The binder covers a patch of peptide methionine sulfoxide reductase MsrB, from Luteibacter, where hydrophobic strand residues sit beside a loop rich in glycine, proline and aspartate. It also reaches a second loop that leads into a lysine on a helix. The binder is a nanobody, and both chains are numbered sequentially, with no antibody scheme. All structures and binding outcomes here are computed, and none has been measured.

Target sequence: MAADAPKPPQGGNVTLDCFAPDKKPLGSCVEARVVLTDEQWKAKLDGRSYYVTRHEGTEPPYTGPGWDRHDNGLYRCIGCDTALFDSATKFDSGTGWPSFWQPISKRNIVQTDDRSLMEDRTAVSCARCGSHLGHVFDDGPDPTGLRYCMNAVAMHFVPVPGVHITLS

Starting nanobody: DVQLVESGGGLVQPGGSLRLSCAASGDTISDLRMGWYRQAPGKQRELVATISSLGGTKYADSVKGRFTISRDNAKNTVYLQMNSLRPEDTAVYYCNAADYPTIGDPYEYWGQGTLVTVSS

Computed backbone of the complex, before any changes:
Amino acid sequence: MAADAPKPPQGGNVTLDCFAPDKKPLGSCVEARVVLTDEQWKAKLDGRSYYVTRHEGTEPPYTGPGWDRHDNGLYRCIGCDTALFDSATKFDSGTGWPSFWQPISKRNIVQTDDRSLMEDRTAVSCARCGSHLGHVFDDGPDPTGLRYCMNAVAMHFVPVPGVHITLS
Amino acid sequence: DVQLVESGGGLVQPGGSLRLSCAASGDTISDLRMGWYRQAPGKQRELVATISSLGGTKYADSVKGRFTISRDNAKNTVYLQMNSLRPEDTAVYYCNAADYPTIGDPYEYWGQGTLVTVSS
């Protein structure tokens, strides 16, 4: 484990928008931030999820579980279960990563400029636990023109219960 | 709530230029899609240009190459630079702020418009 400078304080609360498993909005919610030690994160997450979310890794394209899924449901943060994306905004970007034209709520994510590597990229992280999720680009489809290019292993998919007649 | 106020319209000769401004107040526009629309007398309102929250732009074919949309999030303002103006550009120009949440009602805010007249 590398020695670190003191990390910014990440305790306290964050205001999110909360959603039931069937995607019903539950309104604004105040949640405690999820602050764990590195060892606790390693114990909680599998190795790929840990590497991507805690060390800003990127999964290879066409490999993430459900990268090409179009079933109805929600994508939630693998680290803290915060709702991140609605399947209704998912689209096929041709990149091999799950792609969305907007988050389920702007409150539930944080966007940070990532210009340290000669590329103009905007990193996207979970607002509650700080997990790295992926990047957002301005080459996406209407209506937003945005493409949220996410690592599949940073999220888990929760299908909508009781969608009895949907054929995909 | 976002309130939008357009300015910069006026009378201009063909071939001239105008710069429209859209000042937003009440909330930041930094994470909103912004756009300019126009409506000529007796015609439906039509899209002129849009700009995403990250700065990506799209234009109607009739204005591409002549008009440039831009935003200054620090000033909470959107601009439309209109060059090589033609009589057919005569219209009331409206600023639009839009957010399309996947859950909940979409919302849009519109300005009251600014008149641009292109005439000899």

At the start, the binder's CDR1 places Asp31 against target Lys106, and Arg33 hydrogen-bonds to the backbone of target Pro143. In CDR2, Leu54 rests on target Val136, Phe137 and Leu146, while Lys58 forms a salt bridge with target Asp142. CDR3 meets target Pro25, Asp86, Gln102 and Pro143. Each step makes replacements in the working design, the best nanobody so far.

## Step 1: S52H

Would S52H be expected to raise or lower binding? Lower it, most likely. Ser52 in CDR2 only brushes target Asp138, Thr144 and Leu146, and with histidine the binder has no reliable placement. The ring may be too large for this spot. The starting design stays.

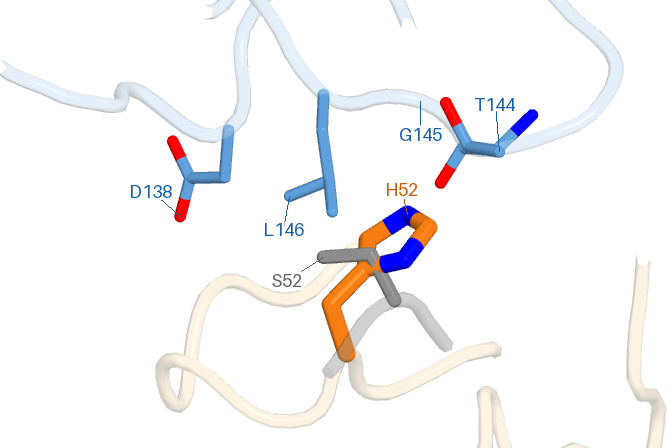
S52H, with the old side chain in gray, the new one in orange, and target Asp138, Thr144, Gly145 and Leu146 in blue. Throughout, dashed lines are the polar contacts of just the one model drawn; the discussion ignores those that don't recur across predictions.

## Step 2: Y100R

Does Y100R outperform the working design? No, it is predicted to underperform. Tyr100 in CDR3 lies against target Pro143 and hydrogen-bonds through its backbone to target Gln102. The arginine variant cannot be placed with confidence. An aromatic face probably suits the proline ring better than a flexible, charged chain, and tyrosine remains.

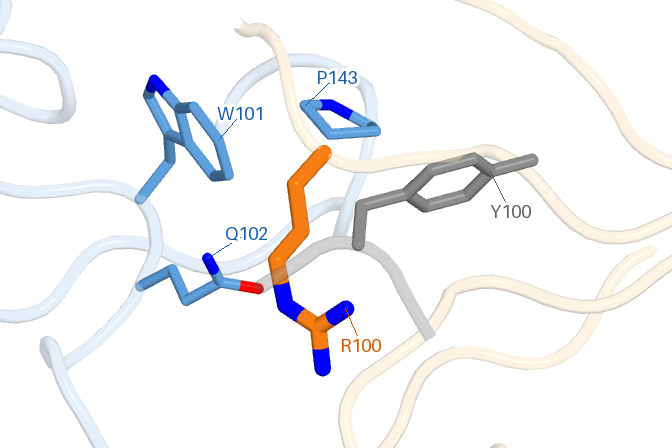
Y100R beside target Trp101, Gln102 and Pro143.

## Step 3: L54P and D99S

Where does the variant with L54P and D99S stand? Behind the working design in predicted binding, so it is set aside. Binder Leu54 covers the target's hydrophobic patch, and Asp99 in CDR3 grazes target Lys106. The variant's pose is uncertain. Proline could both reduce that cover and distort CDR2, but the two replacements are not separated.

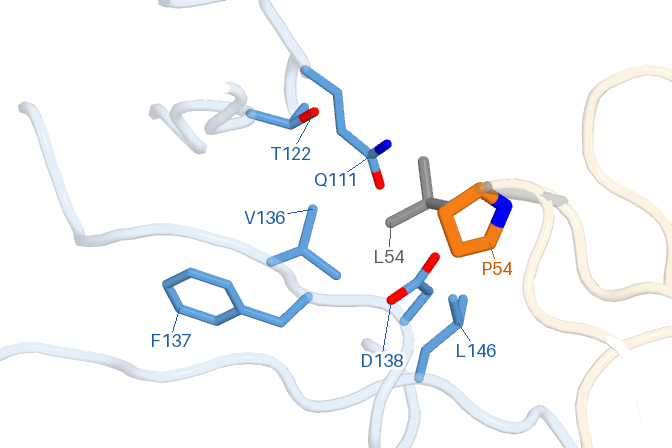
L54P, laid onto the earlier design's pose, near target Val136, Phe137 and Leu146.

## Step 4: S52N and I103V

True or false: S52N with I103V boosts affinity? True, predicted affinity goes up, and both are carried forward. Where serine made only glancing contact, binder Asn52 hydrogen-bonds to the backbones of target Asp138 and Gly145 and leans on Leu146. Val103 in CDR3 meets target Pro25 as isoleucine did, while binder Arg33 loses its bond to target Pro143. The short amide's fit to the target backbone is a plausible source of the gain, though it is not tested alone.

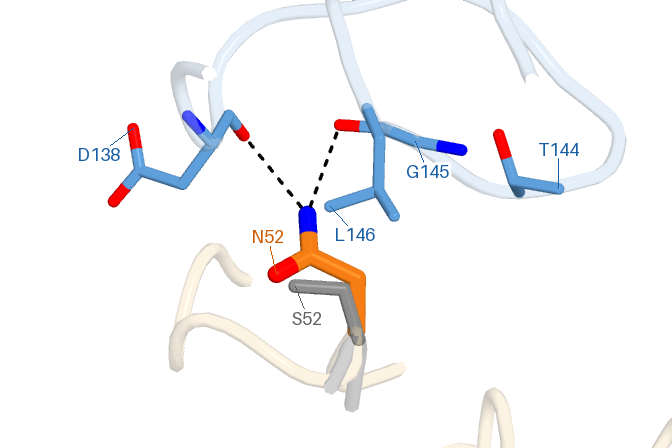
S52N among target Asp138, Thr144, Gly145 and Leu146.

## Step 5: N52K

Which binds more strongly, N52K or the working design? The working design, by a wide predicted margin, so Asn52 stays. Its bonds to the target loop give way to an unresolved pose. Lysine is longer and cannot accept a hydrogen bond through its side chain, which may outweigh any attraction to target Asp138.

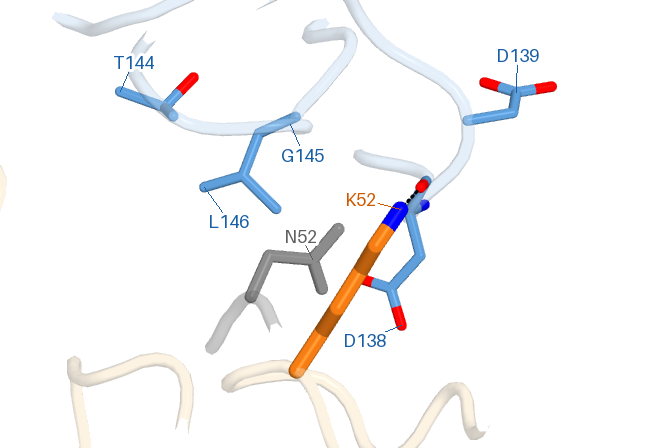
N52K near target Asp138, Asp139, Gly145 and Leu146.

## Step 6: D31W and V103F

Would dropping the variant with D31W and V103F mean missing a better binder? No, it is predicted to bind about the same, and neither replacement is kept. Binder Trp31 lies across target Lys106, Ile109 and Gln111 but lacks the backbone hydrogen bond that Asp31 made. Binder Phe103 reaches beyond target Pro25 to Phe19 and Lys23. Touching more of the target brings no clear advantage here.

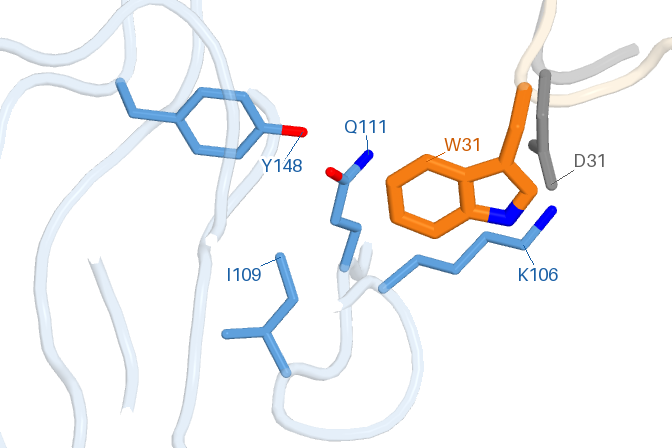
D31W beside target Lys106, Ile109, Gln111 and Tyr148.

## Step 7: D31T, L54Y and G55Y

Should D31T, L54Y and G55Y together raise or lower binding? Lower it sharply, by the prediction, so none is kept. In the working design, Asp31 holds target Lys106, Leu54 fits the hydrophobic patch, and Gly55 skims target Asp138. The variant finds no dependable pose. Adjacent tyrosines may crowd CDR2, although the CDR1 replacement could also contribute.

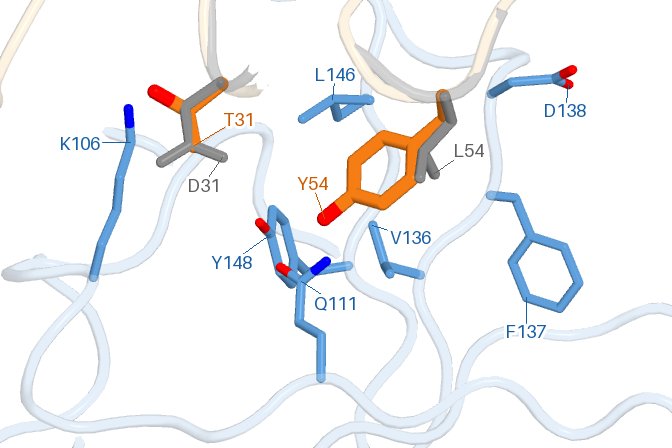
L54Y and D31T, laid onto the earlier design's pose, with target Lys106, Val136, Phe137 and Leu146.

## Step 8: T57A, Y100F and T102V

Is it fair to say that T57A, Y100F and T102V together outperform the working design? Yes, the predicted gain is large, and all three are carried forward. Binder Phe100 gives up tyrosine's hydrogen bond to the backbone of target Pro143 but still covers Pro143 and Thr144. Binder Val102 trades threonine's bond to the backbone of target Ile104 for wider packing against target Asp86, Gln102 and Ile104. Binder Val103 also picks up target Phe19, while position 57 in CDR2 makes no lasting contact in either form. Better nonpolar packing may explain the result, but no single replacement can take the credit.

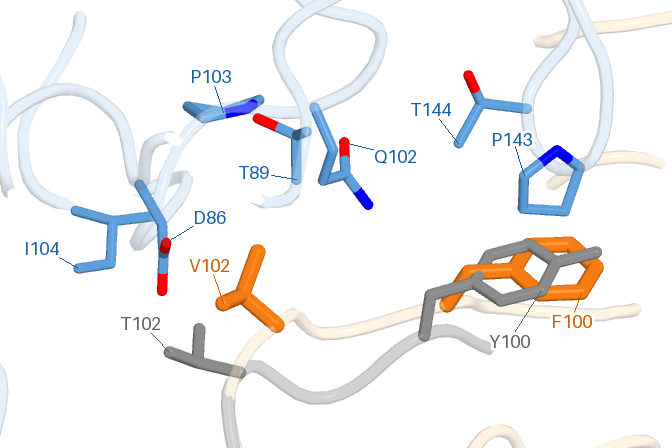
T102V and Y100F with target Asp86, Gln102, Ile104, Pro143 and Thr144.

## Step 9: A98L

Where does A98L stand relative to the working design? Far behind in predicted binding, so alanine stays. Neither residue at this CDR3 position holds a contact with the target, so the contacts do not explain the loss. Leucine might disturb the shape of the binder's own loop.

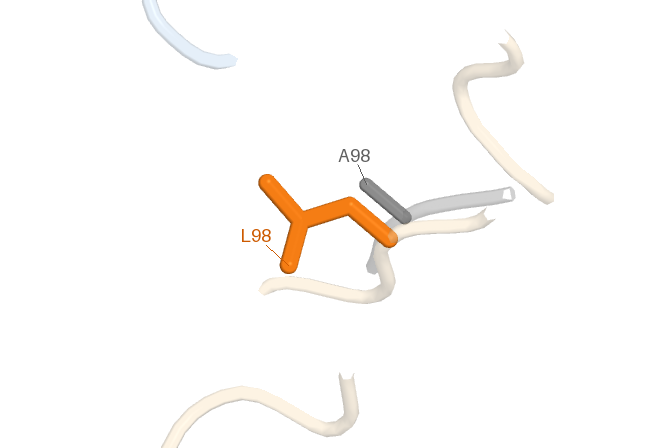
A98L, with no target residue close enough to be drawn.

## Step 10: V102G

True or false: V102G increases affinity? True, computed affinity rises, and glycine joins the working design. Valine's packing disappears, and binder Gly102 instead bonds through its backbone to target Gln102. Binder Pro101 and Val103 gain backbone-to-backbone hydrogen bonds with target Lys106 and Ile104, respectively, and binder Lys58 bonds to the backbone of target Gly140. In exchange, binder Phe100 loses its bond to target Gln102, and Val103 leaves target Phe19 and Pro25. Removing the side chain seems to let CDR3 settle along the target's main chain.

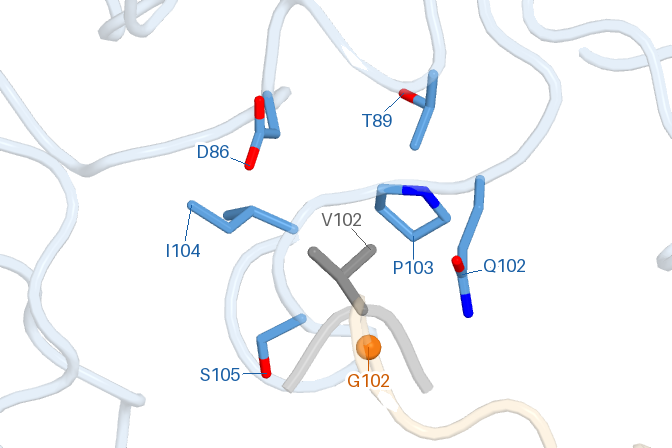
V102G near target Asp86, Gln102, Pro103 and Ile104.

## Step 11: P101L

Which ranks higher for binding, P101L or the working design? The working design is predicted to bind more strongly, and it stays. Binder Pro101 pairs with the backbone of target Lys106, whereas leucine only grazes that stretch. Binder Gly102 and Val103 lose their backbone bonds too, although Val103 returns to target Phe19 and Pro25. Proline's rigidity probably keeps CDR3 aligned.

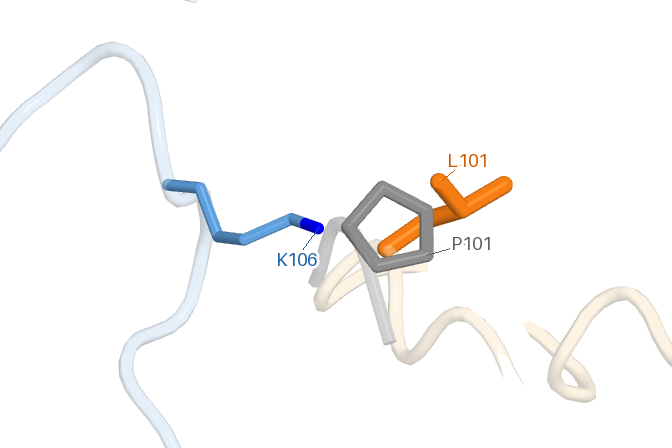
P101L beside target Lys106.

## Step 12: N52W

Would passing over N52W mean losing a better binder? No, predicted binding declines steeply, and asparagine remains. Binder Asn52 nestles against target Asp138, Gly145 and Leu146, while the tryptophan variant has no convincing pose. As with histidine and lysine, the side chain is probably too big for this recess.

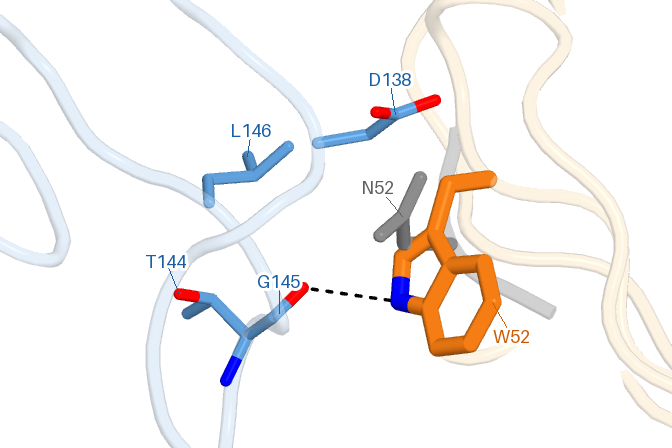
N52W among target Asp138, Thr144, Gly145 and Leu146.

## Step 13: G102T

Is G102T expected to raise or lower binding? Lower it greatly, most likely, so glycine stays. Binder Thr102 touches target Ile104 and bonds to its backbone, but binder Pro101 and Val103 lose their main-chain pairing with the target. Threonine and valine both branch close to the backbone, which may obstruct the arrangement that glycine allows.

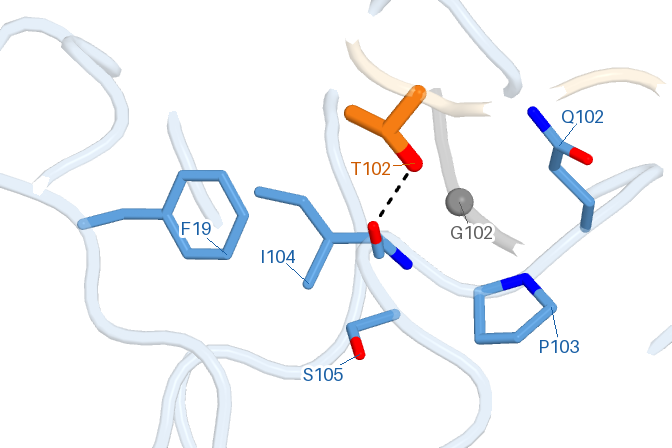
G102T near target Gln102, Pro103, Ile104 and Ser105.

## Step 14: R33I and L54H

Does the variant with R33I and L54H outperform the working design? No, it is predicted to do far worse and is discarded. In the working design, Arg33 again bonds to the backbone of target Pro143, and Leu54 covers the hydrophobic patch. The variant cannot be reliably positioned. Isoleucine removes a hydrogen-bonding side chain and histidine brings polarity to a nonpolar surface, so either could be responsible.

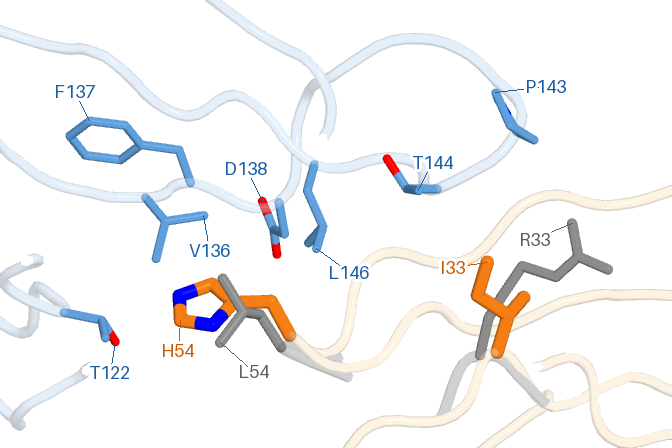
L54H and R33I with target Val136, Phe137, Pro143 and Leu146.

## Step 15: P106V

Where does P106V fall relative to the working design? Ahead in predicted binding, and it is carried forward. Neither proline nor valine at this CDR3 position keeps contact with the target, but binder Phe100 regains its backbone bond to target Gln102. The benefit appears indirect, perhaps because the loop is freed from a proline constraint.

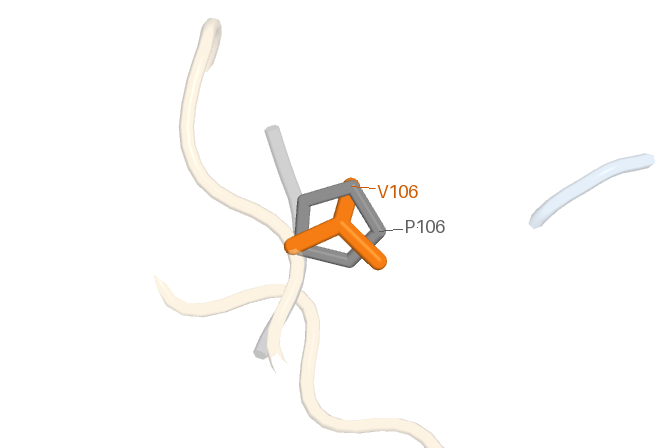
P106V, with no target residue near enough to be shown.

## Step 16: G102T and D105N

True or false: G102T with D105N boosts affinity? False, modelled affinity falls a long way, and neither is kept. Binder Thr102 again bonds to target Ile104 while its neighbours lose their main-chain pairing, and binder Asp31 loses a salt bridge with target Lys106. Binder position 105 makes no stable contact before or after. The pattern resembles that of G102T alone.

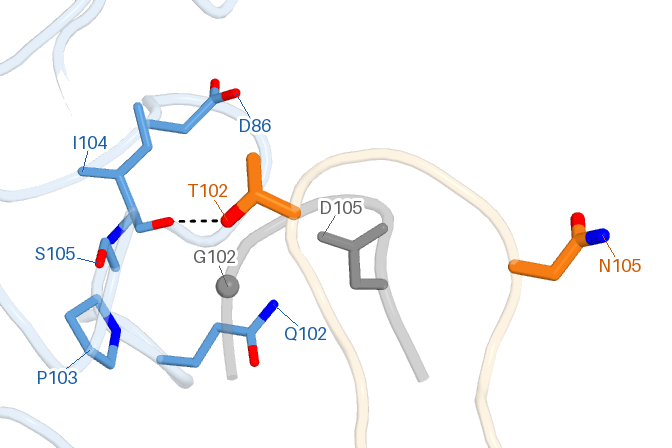
G102T and D105N with target Asp86, Gln102, Ile104 and Ser105.

## Step 17: N52I, G55M and G102T

Which binds more strongly, the working design or the variant with N52I, G55M and G102T? The working design is predicted to be much stronger, and it stays. The variant, whose pose is uncertain, lacks the amide that bonds to target Asp138 and Gly145. It also adds bulk at the binder glycines beside target Asp138 and Gln102. G102T is costly alone, so the share of the other two is unclear.

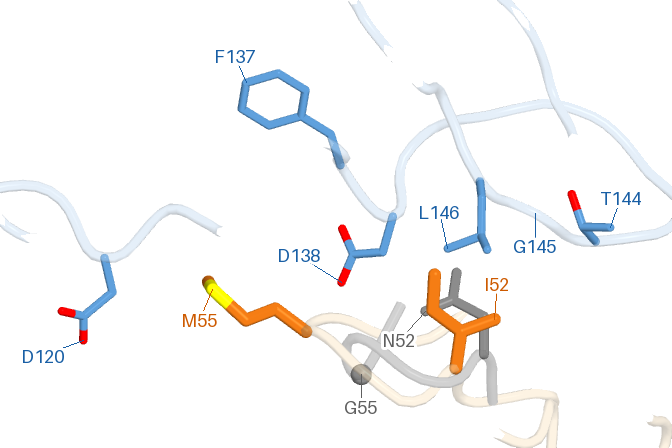
N52I and G55M near target Phe137, Asp138, Gly145 and Leu146.

## Step 18: D31E, L54G and P101Q

Would leaving out the variant with D31E, L54G and P101Q mean missing a better binder? No, expected binding drops heavily, and it is left out. Binder Asp31 and Pro101 both engage target Lys106, and Leu54 supplies packing that glycine cannot. No trustworthy pose emerges, possibly because two parts of the interface are weakened at once.

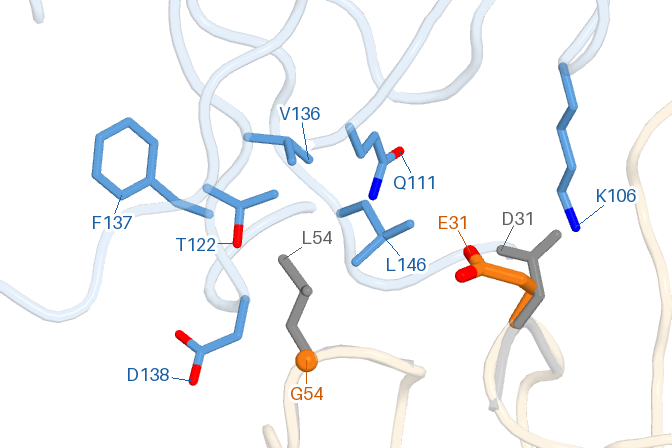
L54G and D31E, laid onto the earlier design's pose, with target Lys106, Val136, Phe137 and Leu146.

## What this target wants

The best design is the one from step 15, predicted to bind far better than the start. Relative to the starting nanobody, it carries S52N, T57A, Y100F, T102G, I103V and P106V.

Final nanobody: DVQLVESGGGLVQPGGSLRLSCAASGDTISDLRMGWYRQAPGKQRELVATINSLGGAKYADSVKGRFTISRDNAKNTVYLQMNSLRPEDTAVYYCNAADFPGVGDVYEYWGQGTLVTVSS

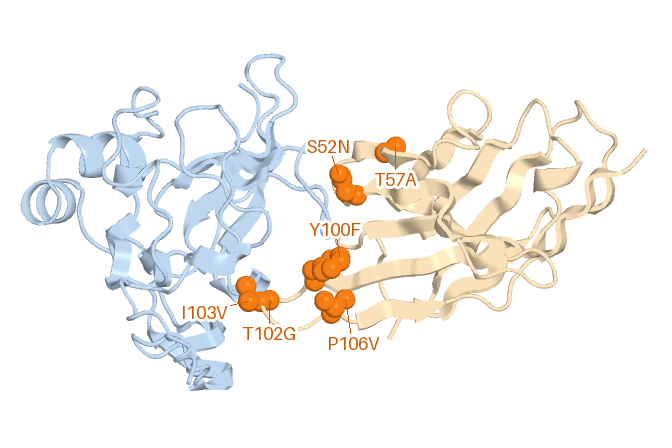
The whole final complex, with the target in pale blue, the binder in pale orange, and side chains that differ from the start as orange spheres.

In CDR2, the predictions favor a compact amide, Asn52, to bond with the backbone of target Asp138 and Gly145. Beside it they favor the aliphatic Leu54 over target Val136, Phe137 and Leu146, though this leucine is only ever replaced alongside other residues. Charged side chains complete the grip: binder Lys58 pairs with target Asp142, binder Asp31 and Asp99 pair with target Lys106, and binder Arg33 bonds to the backbone of target Pro143.

In CDR3, they favor an aromatic ring at position 100 against target Pro143 and Thr144. The binder's Pro101, Gly102 and Val103 then use their backbones to bond with target Lys106, Gln102 and Ile104, respectively. Loop shape also seems to matter away from the target, where alanine is preferred to leucine at binder position 98, and valine to proline at 106.

The predictions argue against large side chains at binder position 52, arginine at 100, leucine at 101 and a branched residue at 102. Overall, they favor a close fit to the target's backbone over added bulk.